Researcher: A tryptophan stands out in the loops of this site, on a bacterial LCCL domain-containing protein. The binder is a 74-residue minibinder.

Target: MPPWELTAVPYRDRVGETVEIECPPDGEPTTIWGTGTYTDDSSICTAAVHAGLITLEDGGDVSIEVTEGEESYEGSEANGITSTDYGAWDGSFVFTDEP

Starting binder: QKYKMSEAEKEKFSEEAQEIVEKYMNAMNEAGADLTAQYKALHKGVKELLEKGLPEAAKPLRELASEVELRLAQ

In silico complex, binder last:
């Protein structure tokens, strides 16, 4: 799996756990859904750019917590990335990194 | 394995959305056992649906892509 295509779906059964992800520099963004809380089929590295933790050019290491699915997700545009609104999805993640 | 839209999905989606979902399910099927090619085809369909303003119709492609990603992780 290319690093910028990796989602949290493989970790869906590990709710409450923290996973560290390495995002290489010069990333190619892909689809994400949500703001703050993302569907677990969102690109982790792309969501990290949307959240302001890394850039596409620099990449970086990020840490997520696996959370339960939500009944809705609010999209937004941030940091050059568009995240899409959605309804119910079976799994989520949030970032545990803070500036 | 053969993947196609359910009758409920056909009834729910616009004709344009149905054509796109079917196109990329067919592309996934043509990839055979190549999980990486399956994943790529499904995500291309998701991106096309989003570009056309049809995000709700992406659900069946997203669910299949999630299953493929799980198999790639195993």
């Amino acid at each position: 799996m290319p690093p910028w295509e990796l989602t949290a779906v493989p970790y869906r059964d590990r709710v409450g756990e923290t996973v560290e992800i390495e995002c290489p520099p010069d990333g190619e963004p892909t689809t994400i859904w949500g703001t703050g809380t993302y569907t677990d089929d969102s690109s982790i590295c792309t969501a990290a750019v949307h959240a302001g933790l890394i850039t596409l050019e620099d990449g970086g290491d990020v840490s997520i917590e696996v959370t339960e699915g939500e009944e809705s997700y609010e999209g937004s545009e941030a940091n050059g990335i568009t995240s899409t609104d959605y309804g119910a999805w079976d799994g989520s993640f949030v970032f545990t990194d803070e500036p | 394995q053969k993947y196609k839209m359910s009758e409920a999905e056909k009834e729910k989606f616009s004709e344009e959305a149905q054509e796109i979902v079917e196109k990329y399910m067919n592309a996934m099927n043509e990839a055979g056992a190549d999980l990486t090619a399956q994943y790529k085809a499904l995500h291309k369909g998701v991106k096309e649906l989003l570009e056309k303003g049809l995000p709700e119709a992406a659900k069946p492609l997203r669910e299949l892509a999630s299953e493929v990603e799980l198999r790639l992780a195993q």

Modeller: Every structure and outcome here is computed, with no assay behind it. That tryptophan is the target's Trp33, near its Tyr86, Trp89 and Asp41. Another patch runs from its Met1 to Pro10. The binder meets both with helices 3 and 4.

Researcher: Would glutamate in place of Leu50, in helix 3, disrupt binding?

Modeller: Yes, predicted binding falls sharply. Leucine rests against the target's Thr31 and Trp33. Glutamate hydrogen-bonds to Trp33 and reaches Thr84 but leaves Thr31. The new bond probably cannot repay the cost of putting a charge against an aromatic ring.

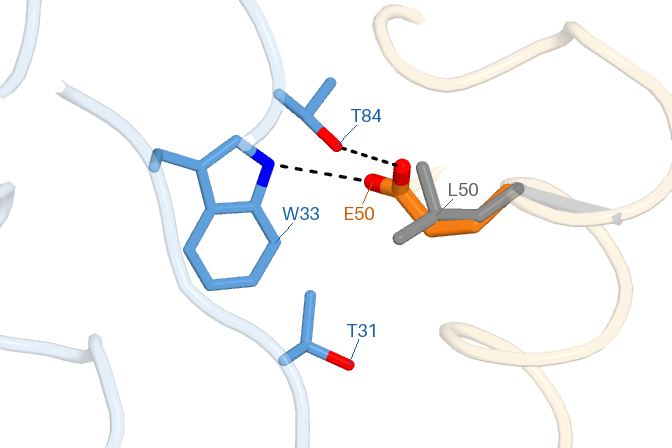
Glutamate in place of Leu50 by Thr31, Trp33 and Thr84, with the old side chain gray, the new one orange and target residues blue. The close-ups each come from a single predicted structure, whose polar contacts are dashed; the discussion ignores those that don't recur across predictions.

Researcher: Should arginine in place of Tyr39, also in helix 3, be avoided?

Modeller: Yes, modelled binding drops. Like tyrosine, arginine touches the target's Met1 and Glu5 and bonds to the Glu5 backbone. It even adds a salt bridge to Glu5, so the contacts don't explain the loss.

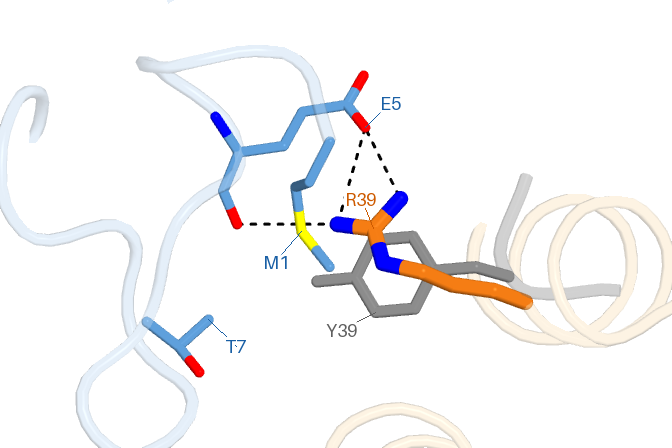
Arginine in place of Tyr39, with the target's Met1, Glu5 and Thr7.

Researcher: Do phenylalanine in place of Leu50 and valine in place of helix 4's Ala73 improve affinity?

Modeller: No, predicted affinity drops steeply. Phenylalanine keeps leucine's partners and adds the target's Thr84, while valine stays on its Pro10. The binder's Arg62 loses a hydrogen bond to the target's Thr39. The ring may be too bulky, but neither mutation is isolated.

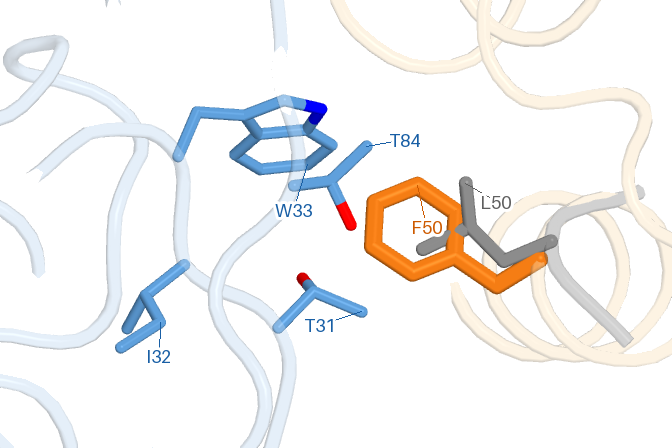
Phenylalanine in place of Leu50, with the target's Thr31, Trp33 and Thr84.

Researcher: Does isoleucine in place of Lys47 in helix 3, with phenylalanine in place of Ala58 and asparagine in place of Glu69 in helix 4, weaken binding?

Modeller: Yes, it is predicted to. Position 47 stays marginal, and phenylalanine finds the target's Tyr86, but the binder's Leu50 slips off Trp33. Glu69 lay against the target's Met1, Thr7 and Pro10, bonding to Thr7's side chain and backbone. The shorter asparagine keeps only the side-chain bond. The blame can't be divided.

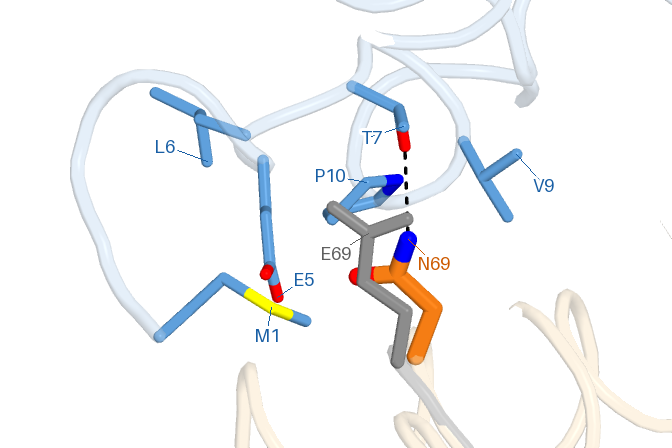
Asparagine in place of Glu69, with the target's Met1, Thr7 and Pro10.

Researcher: Should asparagine in place of Glu69, isoleucine in place of Leu70 and serine in place of Ala73 go into affinity maturation?

Modeller: Optional; predicted binding seems unaffected. Asparagine bonds to the target's Thr7 and touches Pro10, as serine also does. Isoleucine keeps the target's Val9 but gives up Pro10. So asparagine is tolerable in this company and may not explain the previous loss. The parent sequence remains the starting one.

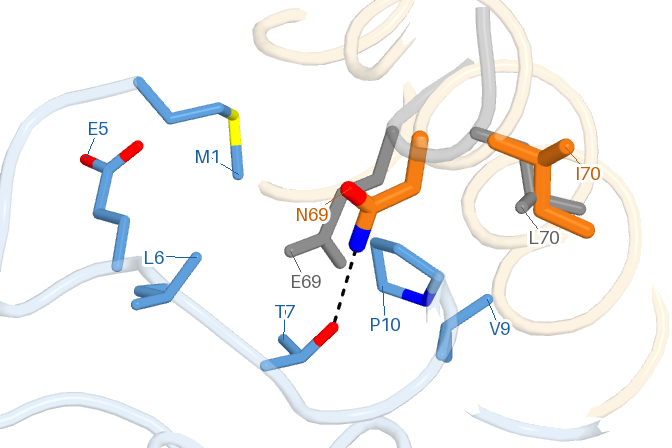
Asparagine in place of Glu69 and isoleucine in place of Leu70, with the target's Thr7, Val9 and Pro10.

Researcher: Would histidine in place of Glu63 and arginine in place of Glu69, both in helix 4, disrupt binding?

Modeller: Yes, severely in the prediction, which yields no reliable arrangement of the complex. Glu63 lay against the target's Trp89. Arginine cannot accept hydrogen bonds from the target's Thr7 as Glu69 can, which may contribute.

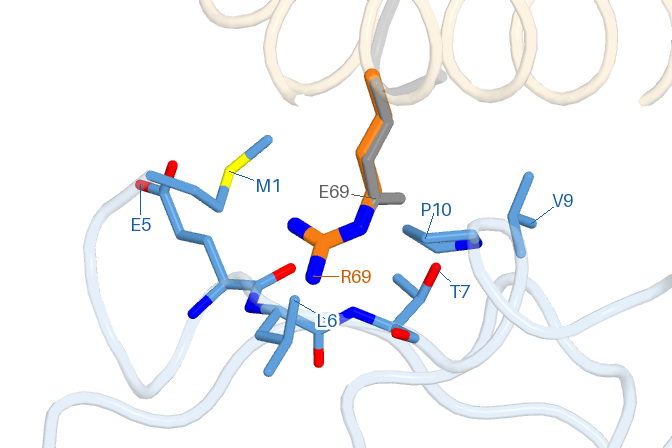
Arginine in place of Glu69, laid onto the earlier pose, with the target's Met1, Thr7 and Pro10.

Researcher: Should methionine in place of Tyr39, asparagine in place of His43 and serine in place of Leu50, all in helix 3, be avoided?

Modeller: Yes, computed binding drops. Methionine keeps the target's Met1 but loses Glu5, to which asparagine now bonds. Serine leaves the target's Thr31 and Trp33 and only grazes Thr84. Losing nonpolar cover on Trp33 is a plausible cause, though not an isolated one.

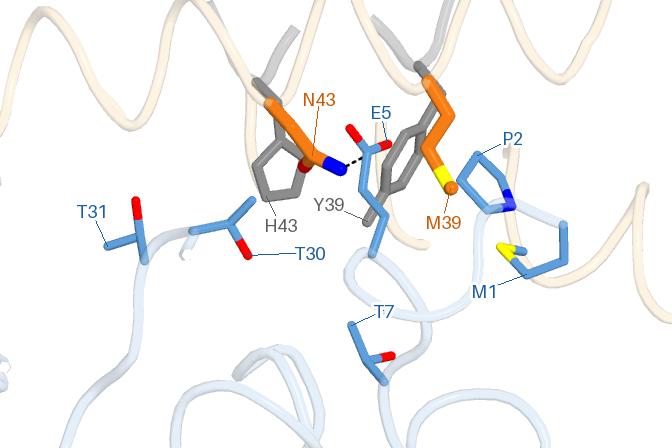
Methionine in place of Tyr39 and asparagine in place of His43, with the target's Met1, Glu5, Thr30 and Thr31.

Researcher: Do isoleucine in place of Ser66 and leucine in place of Glu69, along helix 4, improve affinity?

Modeller: No, predicted affinity drops. Isoleucine keeps serine's contact with the target's Val9 and adds Trp89. Leucine's side chain cannot hydrogen-bond to the target's Thr7 and only skims that patch. The extra nonpolar contact apparently doesn't compensate.

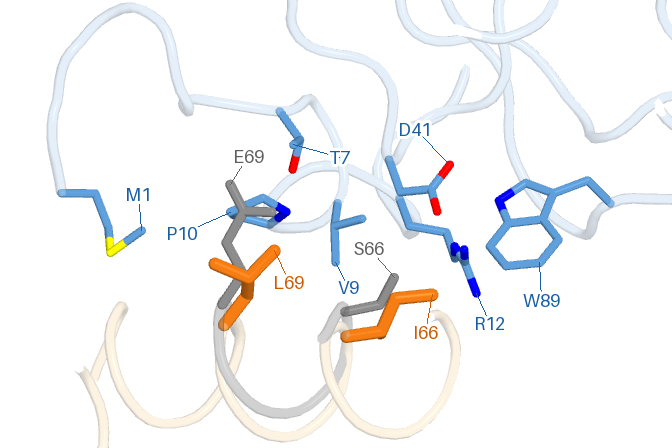
Isoleucine in place of Ser66 and leucine in place of Glu69, with the target's Thr7, Val9 and Trp89.

Researcher: Does lysine in place of Glu56, with proline in place of Glu69 and threonine in place of Leu70, weaken binding?

Modeller: Yes, predicted binding weakens greatly, and the binder has no dependable placement. These helix 4 residues contacted the target's Tyr86 and its Met1 to Pro10 patch. Proline forfeits the Thr7 bonds and tends to break helices, making it one suspect.

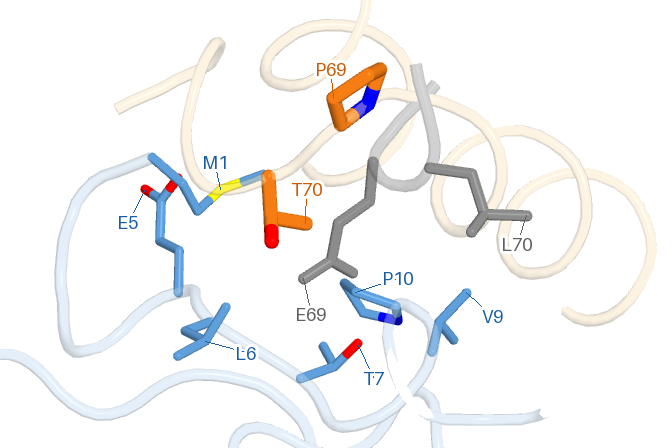
Proline in place of Glu69 and threonine in place of Leu70, laid onto the earlier pose, with the target's Thr7, Val9 and Pro10.

Researcher: Should aspartate in place of His43, in helix 3, go into affinity maturation?

Modeller: Yes; it boosts predicted binding and joins the parent sequence. Histidine only brushed the target's Thr30 and Thr31. Aspartate sits near the target's Glu5, a like charge, and the binder's Tyr39 loses its backbone bond there. However, the binder's Lys40 gains a salt bridge to Glu5, and its Lys47 bonds to the target's Thr30. The benefit may come indirectly, through those lysines.

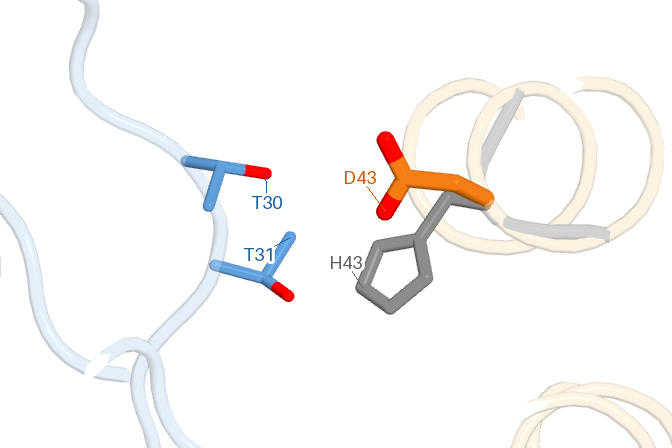
Aspartate in place of His43, with the target's Thr30 and Thr31.

Researcher: Would arginine in place of Lys40 in helix 3, with glutamine in place of Ala58 and glutamate in place of Leu72 in helix 4, disrupt binding?

Modeller: No, modelled binding looks undisturbed. Arginine keeps the bridge to the target's Glu5. Glutamine bonds to Trp33 and touches Tyr86, and glutamate stays on the target's Met1, adding a backbone bond. Meanwhile the binder's Lys47 and Leu50 let go of Thr30 and Thr31. Gains and losses may cancel, and the parent sequence stands.

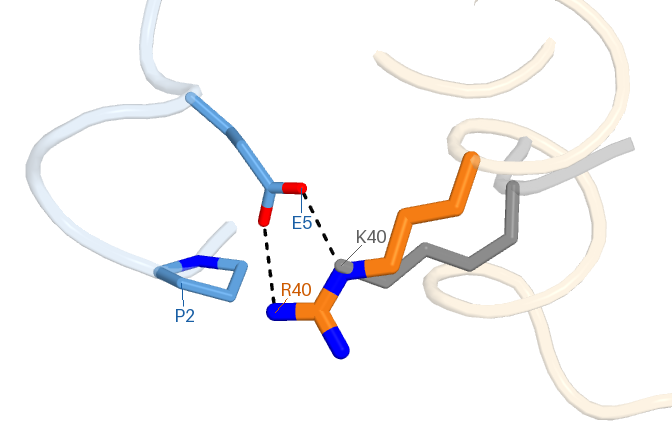
Arginine in place of Lys40, with the target's Pro2 and Glu5.

Researcher: Should isoleucine in place of Leu50 and aspartate in place of Glu63 be avoided?

Modeller: No, they boost predicted binding, and both enter the parent sequence. Isoleucine leaves the target's Thr31 but holds Trp33, which the binder's Val46 now touches too. The shorter aspartate draws back from the target's Trp89. Near the target's Glu5, both the Lys40 bridge and the Asp43 repulsion disappear. A better aliphatic fit on Trp33 is plausible, but the pair shares the credit.

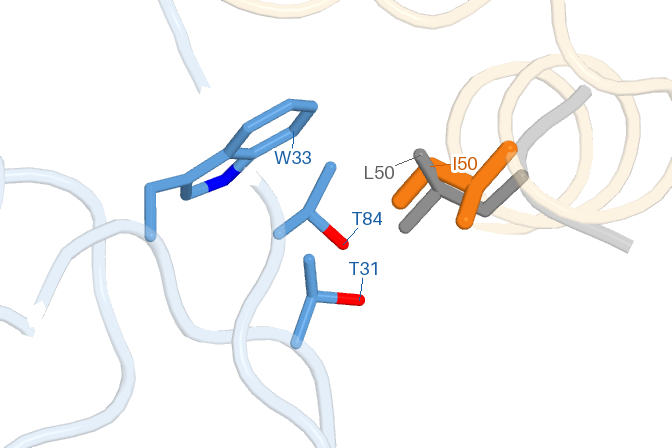
Isoleucine in place of Leu50, with the target's Thr31, Trp33 and Thr84.

Researcher: Do alanine in place of Met28 in helix 2, serine in place of Ala58 and leucine in place of Ala73 improve affinity?

Modeller: Yes, predicted affinity improves, and the parent sequence takes all three. Position 28 has no lasting target contact either way. Serine settles against Trp33, which alanine only grazed. Leucine reaches the target's Met1 and Pro10, nonpolar partners that Ala73 by now misses. The binder's Lys59 also gains the target's Trp89 and a salt bridge to Asp90, though its Asp63 nears that same negative charge. No single cause is isolated.

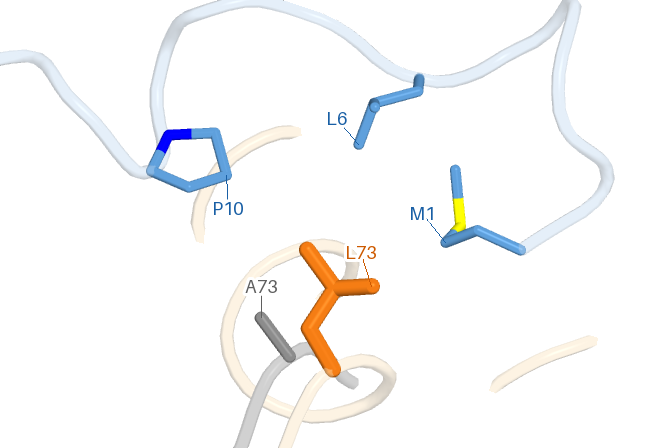
Leucine in place of Ala73, with the target's Met1, Leu6 and Pro10.

Researcher: Does arginine in place of Ile50, with tryptophan in place of Glu69, weaken binding?

Modeller: Yes, drastically in the prediction, with no trustworthy pose. Arginine brings a charge to the target's Trp33, and a bulky ring replaces the carboxylate that bonded to its Thr7. Either could be responsible.

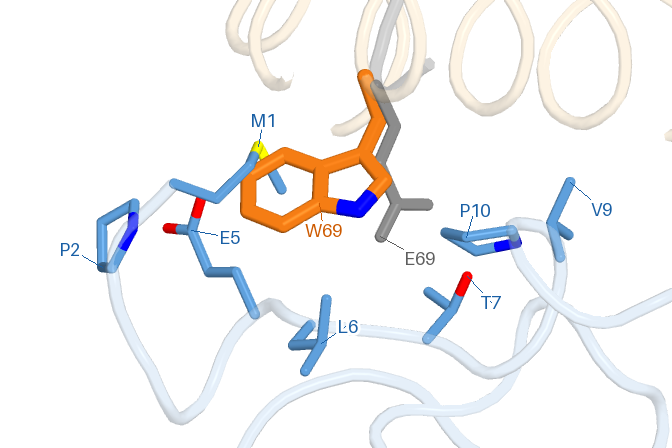
Tryptophan in place of Glu69, laid onto the earlier pose, with the target's Met1, Thr7 and Pro10.

Researcher: Should serine in place of Lys59, in helix 4, go into affinity maturation?

Modeller: Optional; computed binding seems unaffected, and lysine stays. Serine gives up the bridge to the target's Asp90 and barely reaches Trp89. The binder's Arg62 also loses its bond to the target's Thr39. The bridge looks dispensable, perhaps because the repulsion between the binder's Asp63 and Asp90 goes too.

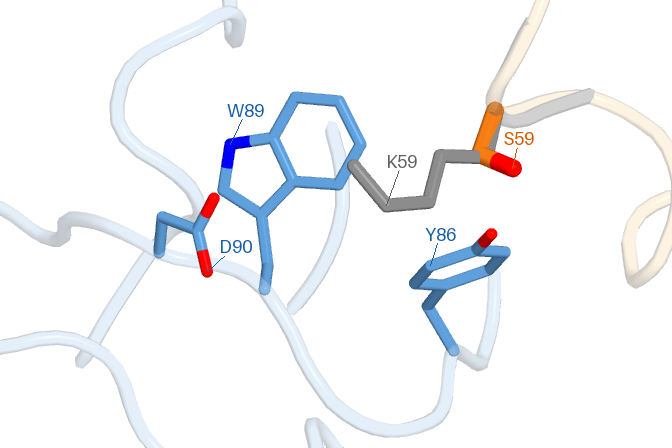
Serine in place of Lys59, with the target's Tyr86, Trp89 and Asp90.

Researcher: Would aspartate in place of Glu56 and glutamine in place of Leu73 disrupt binding?

Modeller: No, predicted binding looks undisturbed, and the parent sequence stays. Either acid merely brushes the target's Tyr86. Glutamine keeps the target's Pro10 but loses Met1, suggesting that leucine's extra reach is not essential.

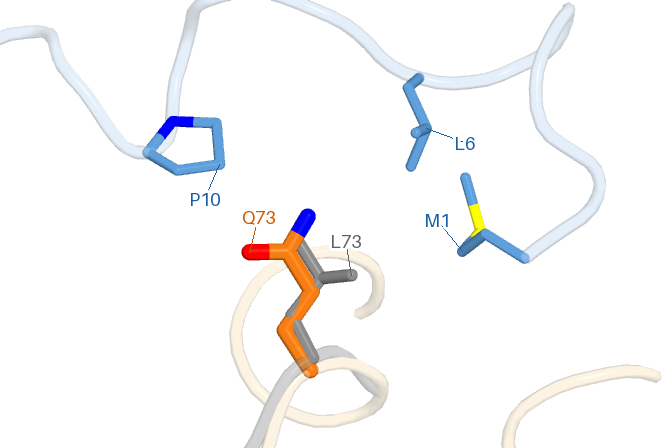
Glutamine in place of Leu73, with the target's Met1, Leu6 and Pro10.

Researcher: Should glutamate in place of Pro55 and glutamine in place of Arg62, in helix 4, be avoided?

Modeller: Yes, predicted binding plunges, leaving no credible pose. Proline rested on the target's Trp33 and Thr84. Arginine lay among its Trp33, Tyr86 and Trp89, bonding to Thr39 and forming a salt bridge with Asp41. Aromatic rings beside an acid suit a long cation, and glutamine is shorter and neutral. Losing proline may matter too.

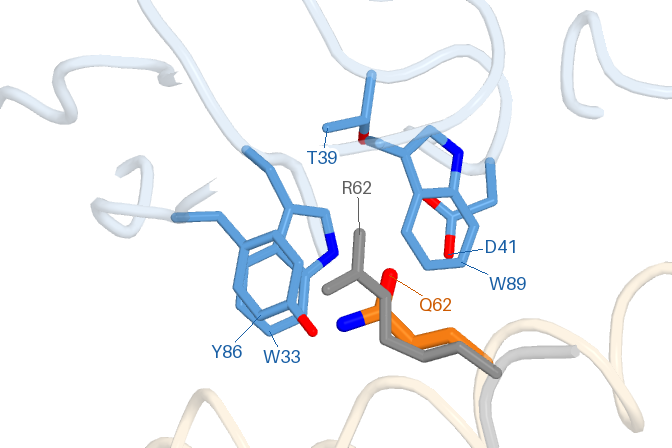
Glutamine in place of Arg62, laid onto the earlier pose, with the target's Trp33, Asp41, Tyr86 and Trp89.

Researcher: Do glutamate in place of Lys59, glutamine in place of Arg62 and glutamate in place of Leu70 improve affinity?

Modeller: No, predicted affinity drops heavily, again without a reliable pose. The mutations remove the cation from the target's aromatic cluster and put acids near its Asp90 and its nonpolar Val9 and Pro10. Losing Arg62 is common to this trial and the previous one, which implicates it without proving the case.

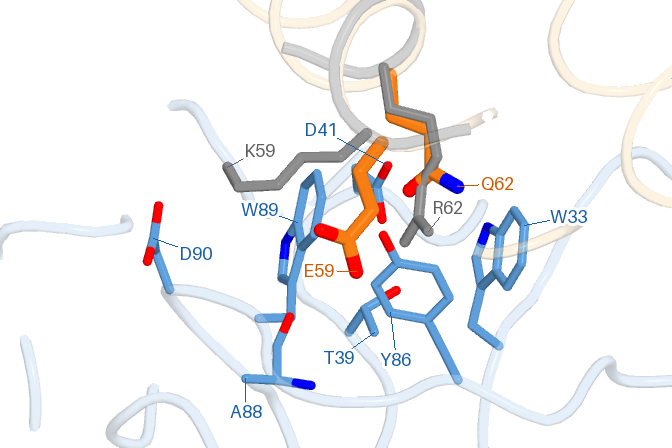
Glutamine in place of Arg62 and glutamate in place of Lys59, laid onto the earlier pose, with the target's Asp41, Trp89 and Asp90.

Researcher: Which design is best overall?

Modeller: The one carrying Ala28, Asp43, Ile50, Ser58, Asp63 and Leu73. It is predicted to bind far better than the starting binder, with a confidently modelled interface.

Final binder: QKYKMSEAEKEKFSEEAQEIVEKYMNAANEAGADLTAQYKALDKGVKELIEKGLPEASKPLRDLASEVELRLLQ

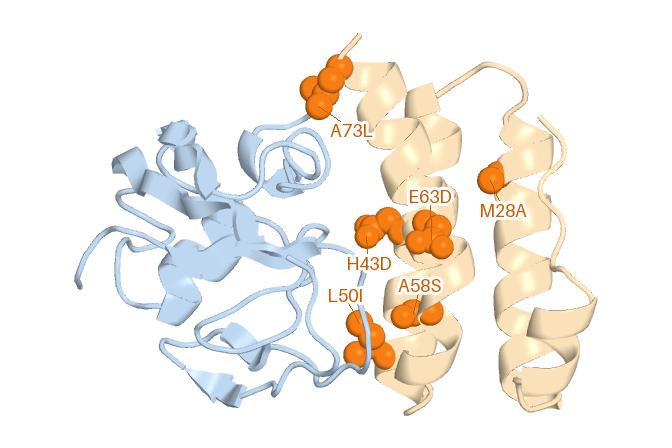
The final complex, with the target pale blue, the binder pale orange and side chains that differ from the start as orange spheres.

Researcher: What does this target want from a binder?

Modeller: The predictions favor arginine at binder position 62, between the target's aromatic rings and Asp41. They favor a medium aliphatic residue at 50, with Val46, Pro55 and Ser58 also around the target's Trp33. At the other patch, they favor a hydrogen-bond acceptor at 69 for the target's Thr7, with glutamate retained and asparagine tolerated in one combination, and leucine or isoleucine at 70 for its Val9. In helix 3, they prefer aspartate to histidine at 43 and tyrosine to arginine at 39. Positions 59 and 73 look more forgiving.

The predictions disfavor designs with charged, aromatic or tiny residues at 50, with leucine, proline, arginine or tryptophan at 69, or without Arg62, although most of that evidence comes from combined mutations. An added salt bridge or hydrogen bond does not by itself promise better predicted binding.